The target is a PIN domain protein from Blastomonas: MQYLDTFVLVALLCREPRSEDVLTWLYRPETGPVAISKWTLVEFASALSLKLRTHSIAETDADRARAMLGDMLQNMLMVLPLTDRDFHDAAEFCAFWHLNLRGPDALHLAIASRLNLSLATFDRVQFVAAQHFDIPATIP

The starting nanobody, numbered sequentially along its chain rather than by an antibody scheme, is: EVQLVESGGGLVQPGRSLTLSCAASGFTLSSYGTGWYRQAPGKQRELVAAIWGDLTVYADSVKGRFTISRDNAKNSIYLQMNSLRPEDTALYYCAAISLRLGSYYWGQGTQVTVSS

The predicted pose of the binder on its target:
Amino acid sequence: MQYLDTFVLVALLCREPRSEDVLTWLYRPETGPVAISKWTLVEFASALSLKLRTHSIAETDADRARAMLGDMLQNMLMVLPLTDRDFHDAAEFCAFWHLNLRGPDALHLAIASRLNLSLATFDRVQFVAAQHFDIPATIP
Amino acid sequence: EVQLVESGGGLVQPGRSLTLSCAASGFTLSSYGTGWYRQAPGKQRELVAAIWGDLTVYADSVKGRFTISRDNAKNSIYLQMNSLRPEDTALYYCAAISLRLGSYYWGQGTQVTVSS
């Protein structure tokens, strides 16, 4: 099962240069089932707000991205809950200061670790941290 | 029960066009990811084109020549194949995809053969 980092979802839904790569990767039979978490939903909303404030997208683009996410949530994505353990583990991961891992990114690693999921990410820091903690990771 | 039925394949000369159709029954096609795949003899099945919402994607080998479309009223997807080449020869499959489950619903396939 693949667990998507927030920016993979943003790249797909906000028509970024990597949107086609993400869609192609999602449609490969060997990719398997795909999940996000409730933390992903918070970060996605925050990312859209930032893109609107910086004029990186128009309001119509944000409305489109929200509608598409809504469609995905109905039938195409599993949305995983967070647990108290995920916050504990994320703090432990962040204690490895040389990895330069930020709290929000550590929380994704904690969820993927708890459920034995493969992390799909474009973030090099997160990818290196996943390798350090023996969490499977891929770049879409 | 879910069924996908492809049609429109055949034997054509290089440079000609074909339109493939895929009709779905037993489910609403717009609720799934959908696409066209192909498998040439001795090769792995590969993605040709996919459509989801207003997003489309194409394999590099078919960009500019093939167009995927969806007609929700007919519960169908289509593949317009222009400027056909011998390397497009393959068994073409329609698929409905549940990314949540990692499940693929495949049609039986329709043969496209491009030769002189």

All structures and changes in binding described here are computed predictions, not measurements.

The first candidate, Ser31→Asn/Ser98→Asp/Tyr104→Phe, ranks better than the starting design and becomes the baseline. In CDR1, Ser31 only grazes the target, whereas Asn31 makes a backbone hydrogen bond with target Asn75. In CDR3, Asp98 stays as marginal as the serine, and Phe104 keeps the ring against target Pro29 while giving up the tyrosine's hydrogen bonds to the backbone of Tyr27 and Arg28. Binder Arg100 also picks up Asn75. A closer fit to that loop may help, but no substitution can be credited individually.

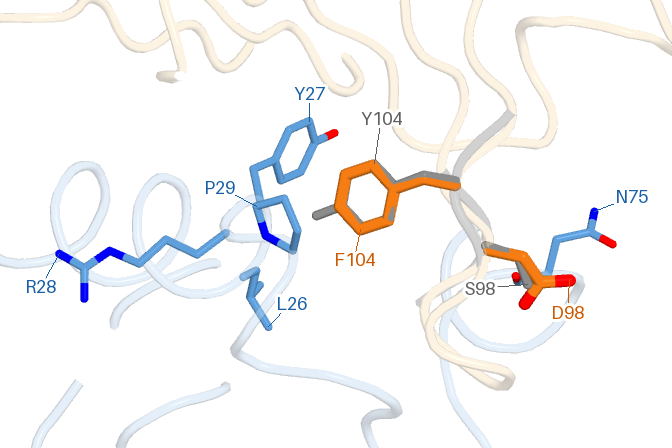
Tyr104→Phe and Ser98→Asp, with old side chains in gray, new ones in orange, and target residues including Tyr27, Pro29 and Asn75 in blue. The close-ups each come from a single predicted structure, whose polar contacts are dashed; the discussion ignores those that don't recur across predictions.

Leu99→Val/Leu101→Thr/Phe104→Asn is predicted to be severely damaging. In the baseline, binder Leu99 lies against target Leu26, Val34 and Met76 and pairs its backbone with Val34, while Leu101 skims target Pro33 and Phe104 covers Pro29. The candidate cannot be placed reliably, so its contacts are unknown. All three substitutions remove nonpolar surface from CDR3, which plausibly leaves the loop too little to hold on with.

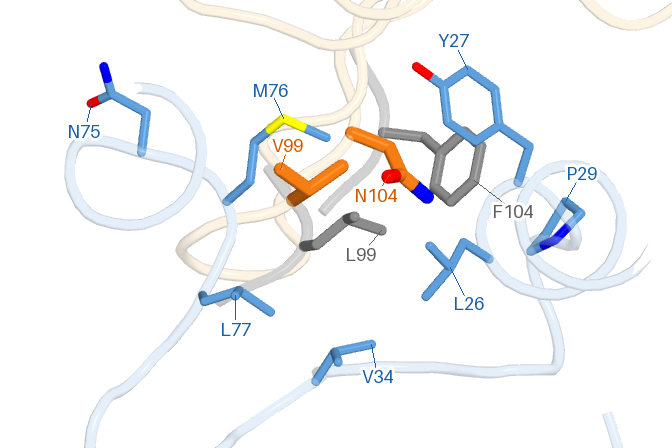
Leu99→Val and Phe104→Asn, laid onto the baseline's pose near target Leu26, Pro29, Val34 and Met76.

With Gly33→Tyr/Leu99→Met/Arg100→Leu, the design ranks worse. Tyr33 in CDR1 reaches target Leu26, Tyr27 and Met76, where glycine offers almost nothing. Met99 retains the backbone pairing with target Val34 but loses Leu26 and Met76, and Leu100 covers the same stretch as the arginine, target Asn75 to Met78. The loss at position 99 may outweigh the added ring, though their effects cannot be separated.

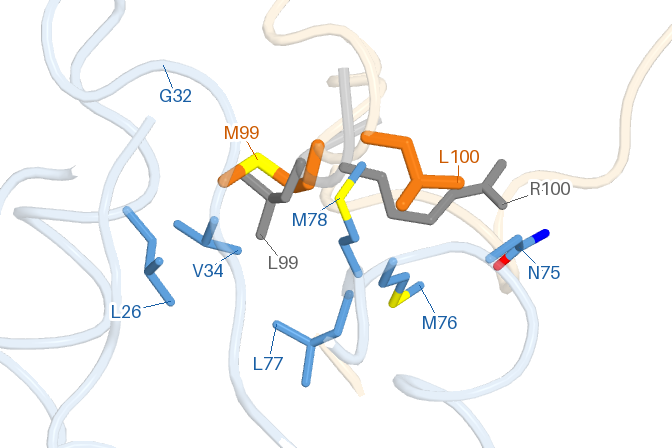
Arg100→Leu and Leu99→Met beside target Leu26, Val34 and Asn75 to Met78.

Asn31→Tyr/Asp98→Leu/Phe104→Tyr ranks far worse. Tyr31 loses the backbone hydrogen bond with target Asn75, and binder Arg100 also lets go of that residue. Leu98 now leans on Asn75, and Tyr104 recovers its hydrogen bonds to the target backbone, yet these gains do not compensate. One reading is that this polar spot prefers a hydrogen-bonding partner to a greasy neighbour.

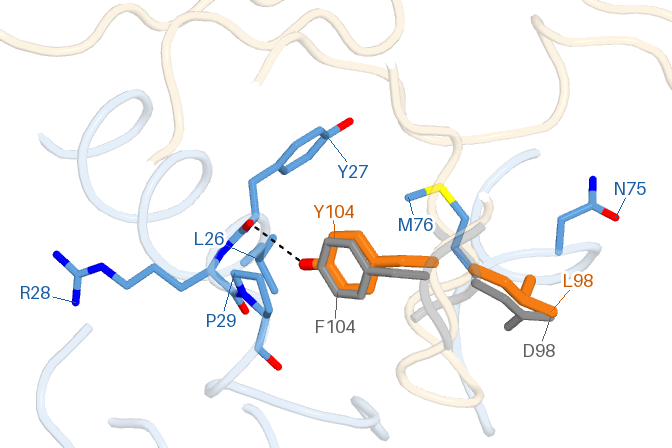
Phe104→Tyr and Asp98→Leu with target Tyr27, Arg28, Pro29 and Asn75.

The prediction for Tyr32→Phe/Ile97→Gly/Phe104→Tyr is that it is strongly damaging. Binder Tyr32 has no consistent contact in the baseline, whereas Ile97 in CDR3 rests on target Tyr27 and Phe104 on Pro29. No dependable complex emerges for the candidate. Glycine at 97 is a natural suspect, since it removes a side chain from Tyr27 and loosens the backbone, but it is not tested alone.

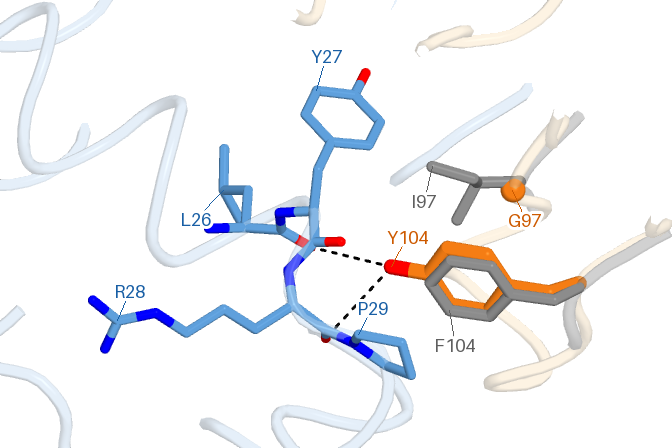
Phe104→Tyr and Ile97→Gly alongside target Leu26 to Pro29.

A single CDR2 substitution, Leu55→Val, ranks worse. Leucine contacts target Leu23, and valine keeps that contact and adds Ser19 on the same helix. Further contacts appear elsewhere, including binder Ala50 with target Leu23 and binder Phe104 with target Tyr27. The contacts do not explain the decline, a reminder that touching more residues need not mean fitting better.

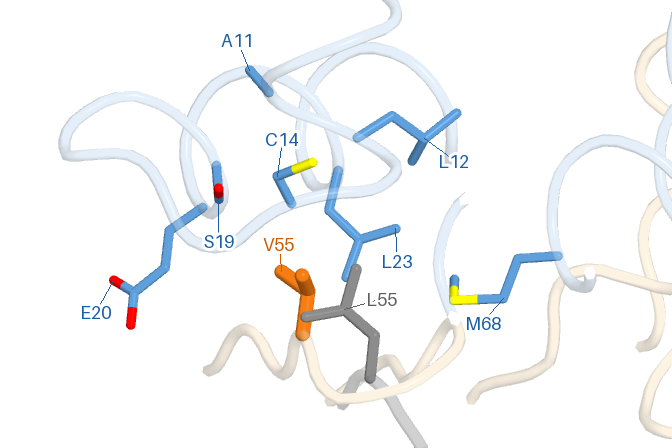
Leu55→Val among target Leu12, Ser19, Glu20 and Leu23.

On its own, Tyr32→Phe is predicted to be tolerated, ranking about level with the baseline, which stays as it is. The tyrosine has no steady partner, and the phenylalanine only brushes target Met76. Binder Asn31 and Asp54 gain packing against target Asn75 and Arg64, respectively, to no evident benefit. The hydroxyl seems dispensable.

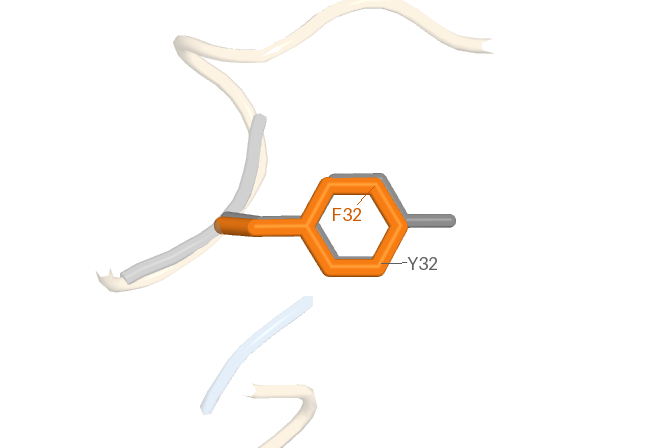
Tyr32→Phe, with no target residue near enough to be drawn.

Arg100→Met is predicted to be damaging. Methionine still lies along target Met76, Leu77 and Met78 and makes a main-chain hydrogen bond with Met76, but it loses the arginine's contact with Asn75, against which binder Asn31 now settles. Since methionine mimics the nonpolar stem of arginine, the missing reach or charged tip probably matters, even though no salt bridge is seen.

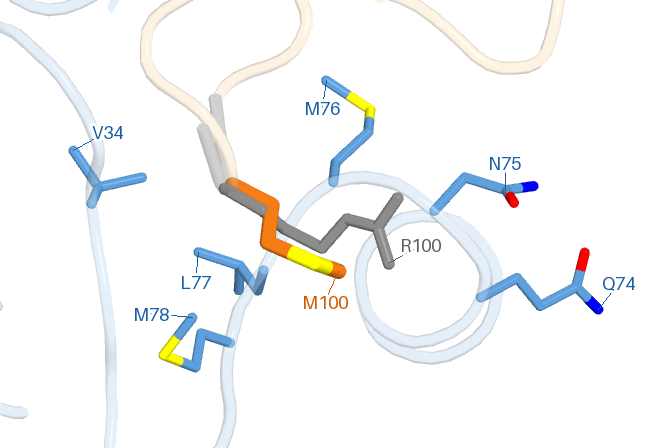
Arg100→Met next to target Val34 and Gln74 to Met78.

The candidate Gly33→Trp/Leu55→Phe/Ile97→Leu ranks far worse. Trp33 spreads across target Leu12, Leu23, Leu26, Tyr27 and Met76, and Phe55 extends its reach from Leu23 to the stretch from Leu12 to Arg15. Established contacts suffer, however. Leu97 scarcely reaches target Tyr27, binder Asp54 loses its salt bridge to Arg15, and binder Trp52 and Leu99 lose Leu12 and Leu26, respectively. The large rings may be gaining their contacts by displacing their neighbours.

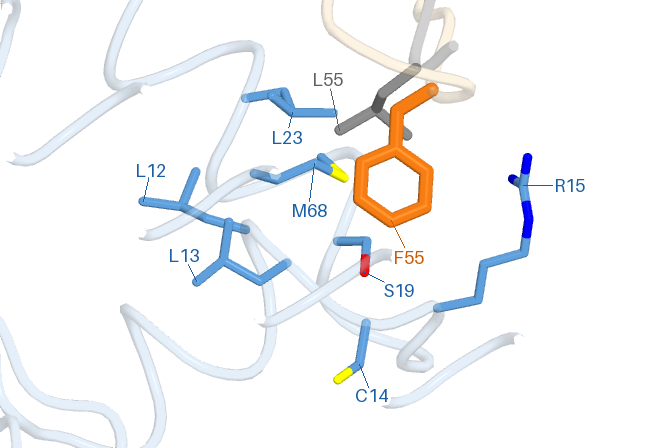
Leu55→Phe with target Leu12 to Arg15 and Leu23.

Gly33→Leu is predicted to be advantageous and is carried forward into the baseline. Where glycine hardly meets the target, leucine sits against Leu26 and Tyr27 of the helix and Met76 of the nearby loop. Binder Tyr37 gains packing with target Tyr27, as does binder Asn31 with Asn75. Here the credit belongs to one substitution. A medium-sized aliphatic side chain apparently fills a hydrophobic gap without costing the surrounding contacts.

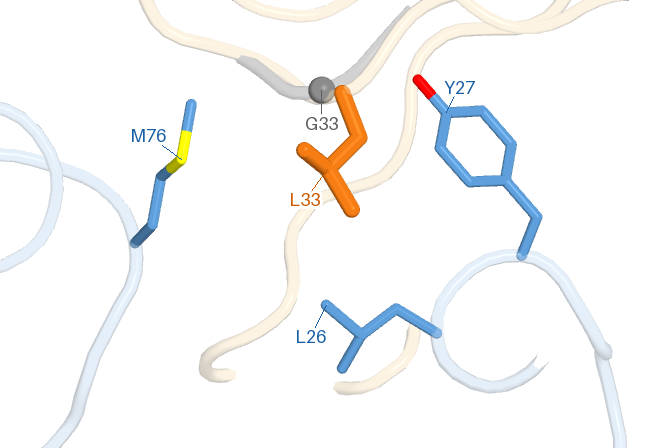
Gly33→Leu facing target Leu26, Tyr27 and Met76.

Against this baseline, Leu33→Ala/Asp54→Gly/Leu99→Ile ranks far worse. Ala33 keeps only target Tyr27. Gly54 exchanges the salt bridges with target Arg15 and Arg64 for a backbone hydrogen bond to Arg15, and Ile99 preserves the backbone pairing with target Val34 but not the packing. Contacts with target Leu13 and Asn75 also disappear. All three binding loops give something up, so the cost may well be shared.

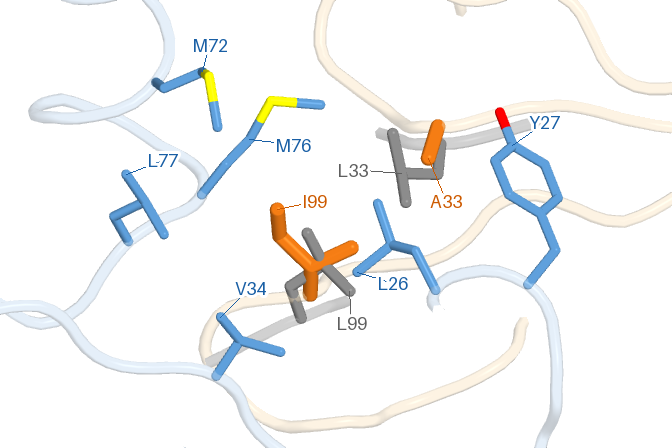
Leu99→Ile and Leu33→Ala near target Leu26, Tyr27, Val34 and Met76.

Ala50→Met/Ile51→Trp/Ile97→Tyr is predicted to be highly damaging. All three original residues converge on target Tyr27, with Ala50 and Ile97 pressing against it and Ile51 making a backbone hydrogen bond. The candidate's position is too uncertain to read new contacts from. Each replacement is larger, so crowding around that tyrosine, or disturbance of the nanobody's own fold, is a reasonable guess.

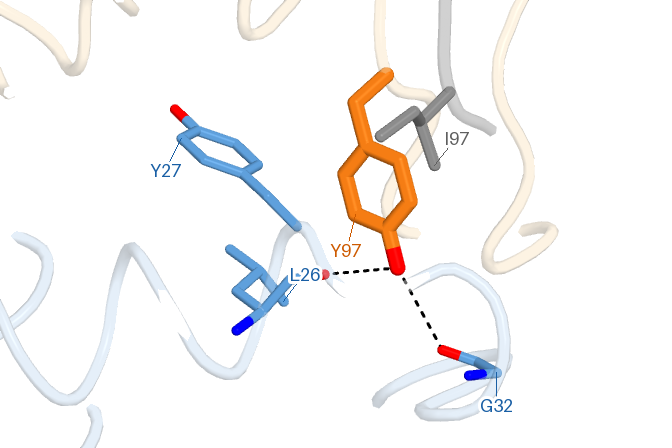
Ile97→Tyr with target Leu26, Tyr27 and Gly32.

Tyr32→Phe/Trp52→Leu/Asp54→Glu ranks better, and all three substitutions enter the baseline. In CDR2, Leu52 keeps the tryptophan's contacts with target Leu12, Met68 and Met72, trading Leu13 and Met76 for Leu23. Glu54 maintains both salt bridges, and Phe32 remains peripheral. Binder Ala50 and Leu55 gain contacts on the helix bearing Leu23, although Leu99 loses target Leu26 and Arg100 loses a main-chain hydrogen bond to Met76. The smaller residue at 52 may let CDR2 sit more snugly against that helix.

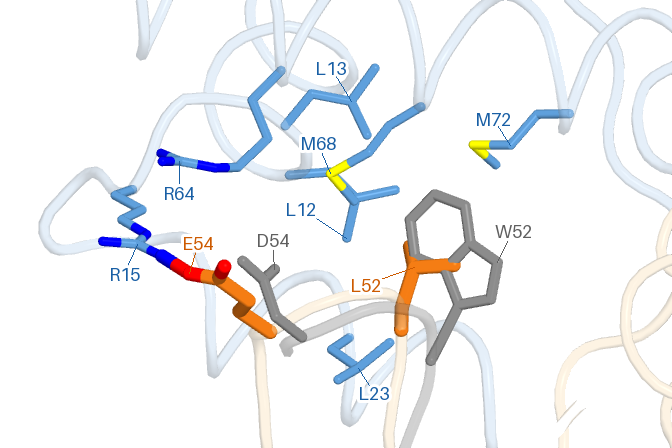
Trp52→Leu and Asp54→Glu among target Leu12, Arg15, Leu23, Arg64, Met68 and Met72.

With Leu52→Phe/Val57→His/Gly102→Val, the ranking is far worse. Phe52 regains target Met76 but loses Leu23. His57 hydrogen-bonds to target Glu20 and touches Thr24, dropping the valine's contact with Leu23, and binder Leu55 also shifts from Leu23 to Leu12. In CDR3, Val102 makes fuller contact with target Gly32 and Pro33, while Phe104 loses Arg28. The shared retreat from Leu23 suggests that covering this hydrophobic residue is worth more than the new interactions.

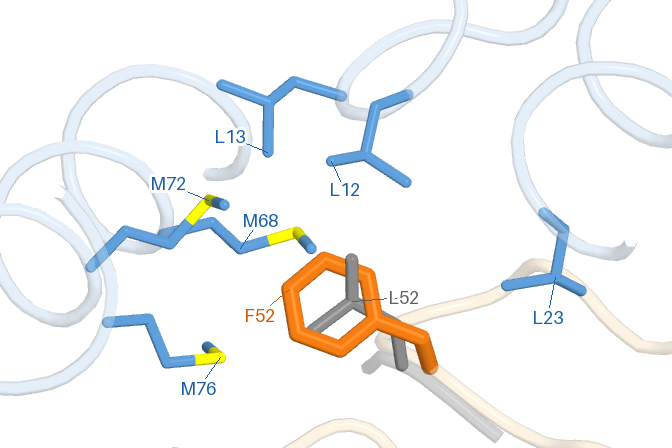
Leu52→Phe beside target Leu12, Leu23, Met68, Met72 and Met76.

Leu33→Phe/Arg100→Phe/Gly102→Gln is predicted to be very damaging. It alters the leucine that bridges target Leu26, Tyr27 and Met76, the arginine along Met76 and Leu77, and a glycine that skirts Gly32 and Pro33. No trustworthy arrangement of the complex results, so contacts cannot settle the cause. A rigid ring may fit poorly at 33, and replacing Arg100 has already carried a cost on its own.

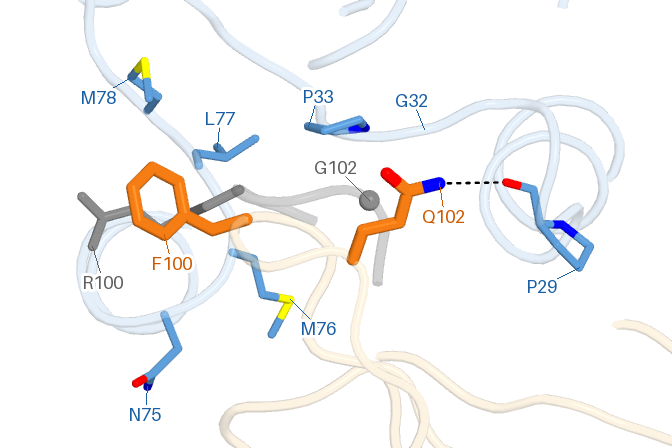
Arg100→Phe and Gly102→Gln with target Gly32, Pro33 and Asn75 to Met78.

The reversion Glu54→Asp ranks about the same, and the baseline keeps its glutamate. Either acid forms salt bridges with target Arg15 and Arg64, so charge seems to matter more than length, perhaps because the arginines are flexible. As Tyr32→Phe is also neutral alone, this points indirectly to Trp52→Leu as the useful member of the earlier trio.

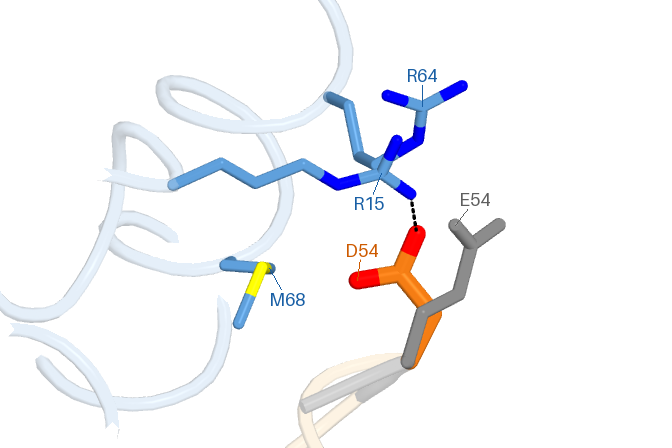
Glu54→Asp with target Arg15, Arg64 and Met68.

Asn31→Ser/Leu33→Pro/Gly53→Asp ranks much worse. Ser31 retains only a glancing contact with target Asn75, and Pro33 keeps Tyr27 and Met76 but loses Leu26. Asp53 puts a charge against target Met68, which the glycine hardly reaches. Binder Arg100 regains its main-chain hydrogen bond and Phe104 picks up target Tyr27, without rescuing the design. Proline's backbone constraints and a carboxylate on a nonpolar surface are both plausible liabilities.

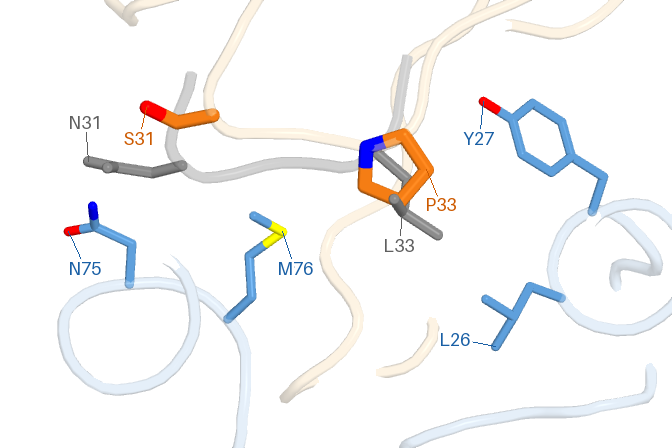
Leu33→Pro and Asn31→Ser near target Leu26, Tyr27, Asn75 and Met76.

Ile51→Leu/Leu52→Gly/Arg100→Trp is predicted to be severely damaging. Leu51 preserves the backbone hydrogen bond to target Tyr27, but Gly52 all but abandons the patch formed by Leu12, Leu23, Met68 and Met72. Binder Leu55 moves from target Leu23 to Leu12 and Arg15. Trp100 pairs its backbone with target Met76 and exchanges Leu77 for Met78. Uncovering the hydrophobic patch is a likely cost, possibly compounded by losing the arginine.

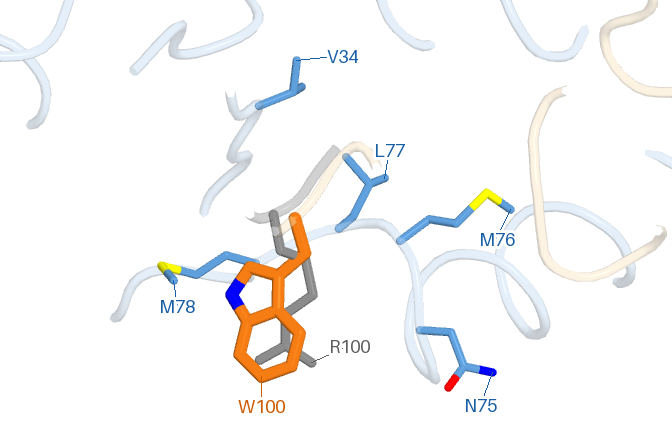
Arg100→Trp alongside target Val34 and Asn75 to Met78.

The best design overall carries Ser31→Asn/Tyr32→Phe/Gly33→Leu/Trp52→Leu/Asp54→Glu/Ser98→Asp/Tyr104→Phe. It ranks far better than the starting nanobody, and its interface is predicted with confidence.

Its sequence is: EVQLVESGGGLVQPGRSLTLSCAASGFTLSNFLTGWYRQAPGKQRELVAAILGELTVYADSVKGRFTISRDNAKNSIYLQMNSLRPEDTALYYCAAIDLRLGSFYWGQGTQVTVSS

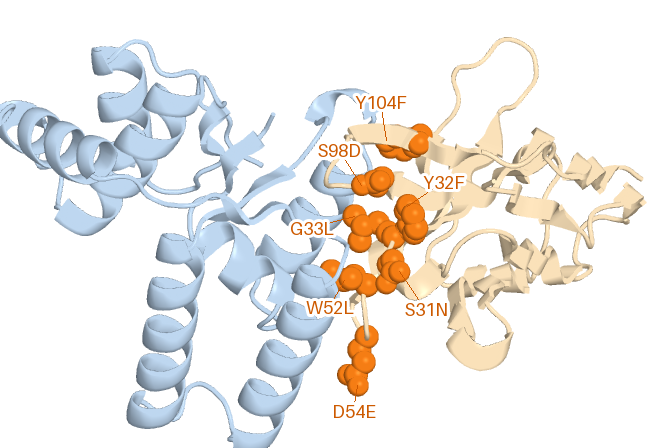
The whole final complex, with the target in pale blue, the binder in pale orange and side chains that differ from the start as orange spheres.

The predictions favor a binder that covers the target's hydrophobic surface around Leu23, Leu26, Tyr27 and Met76 with moderately sized nonpolar side chains. The clearest case is leucine at binder position 33, followed, on indirect evidence, by leucine at 52 against target Leu12, Leu23, Met68 and Met72. Binder Leu55, preferred over valine, joins Val57 in covering Leu23. Target Tyr27 is enclosed by framework residues Tyr37 and Leu47 together with binder Ala50 and Ile97, and it hydrogen-bonds with the backbone of binder Thr34 and Ile51. That arrangement appears best left intact, as does binder Leu99 with its backbone pairing to target Val34, although the substitutions probing these sites all come in combinations.

Around this core, the predictions favor an acid of either length at binder position 54 for target Arg15 and Arg64, and arginine at 100 along the Met76 loop. Asn31 beside target Asn75 and Phe104 over Pro29 belong to the preferred design, though neither is tested alone. The combinations to avoid are those that crowd the core with large rings, strip its side chains to glycine or alanine, or set polar groups against nonpolar surface. Extra contacts tend not to improve predicted binding when they come at the expense of these established ones.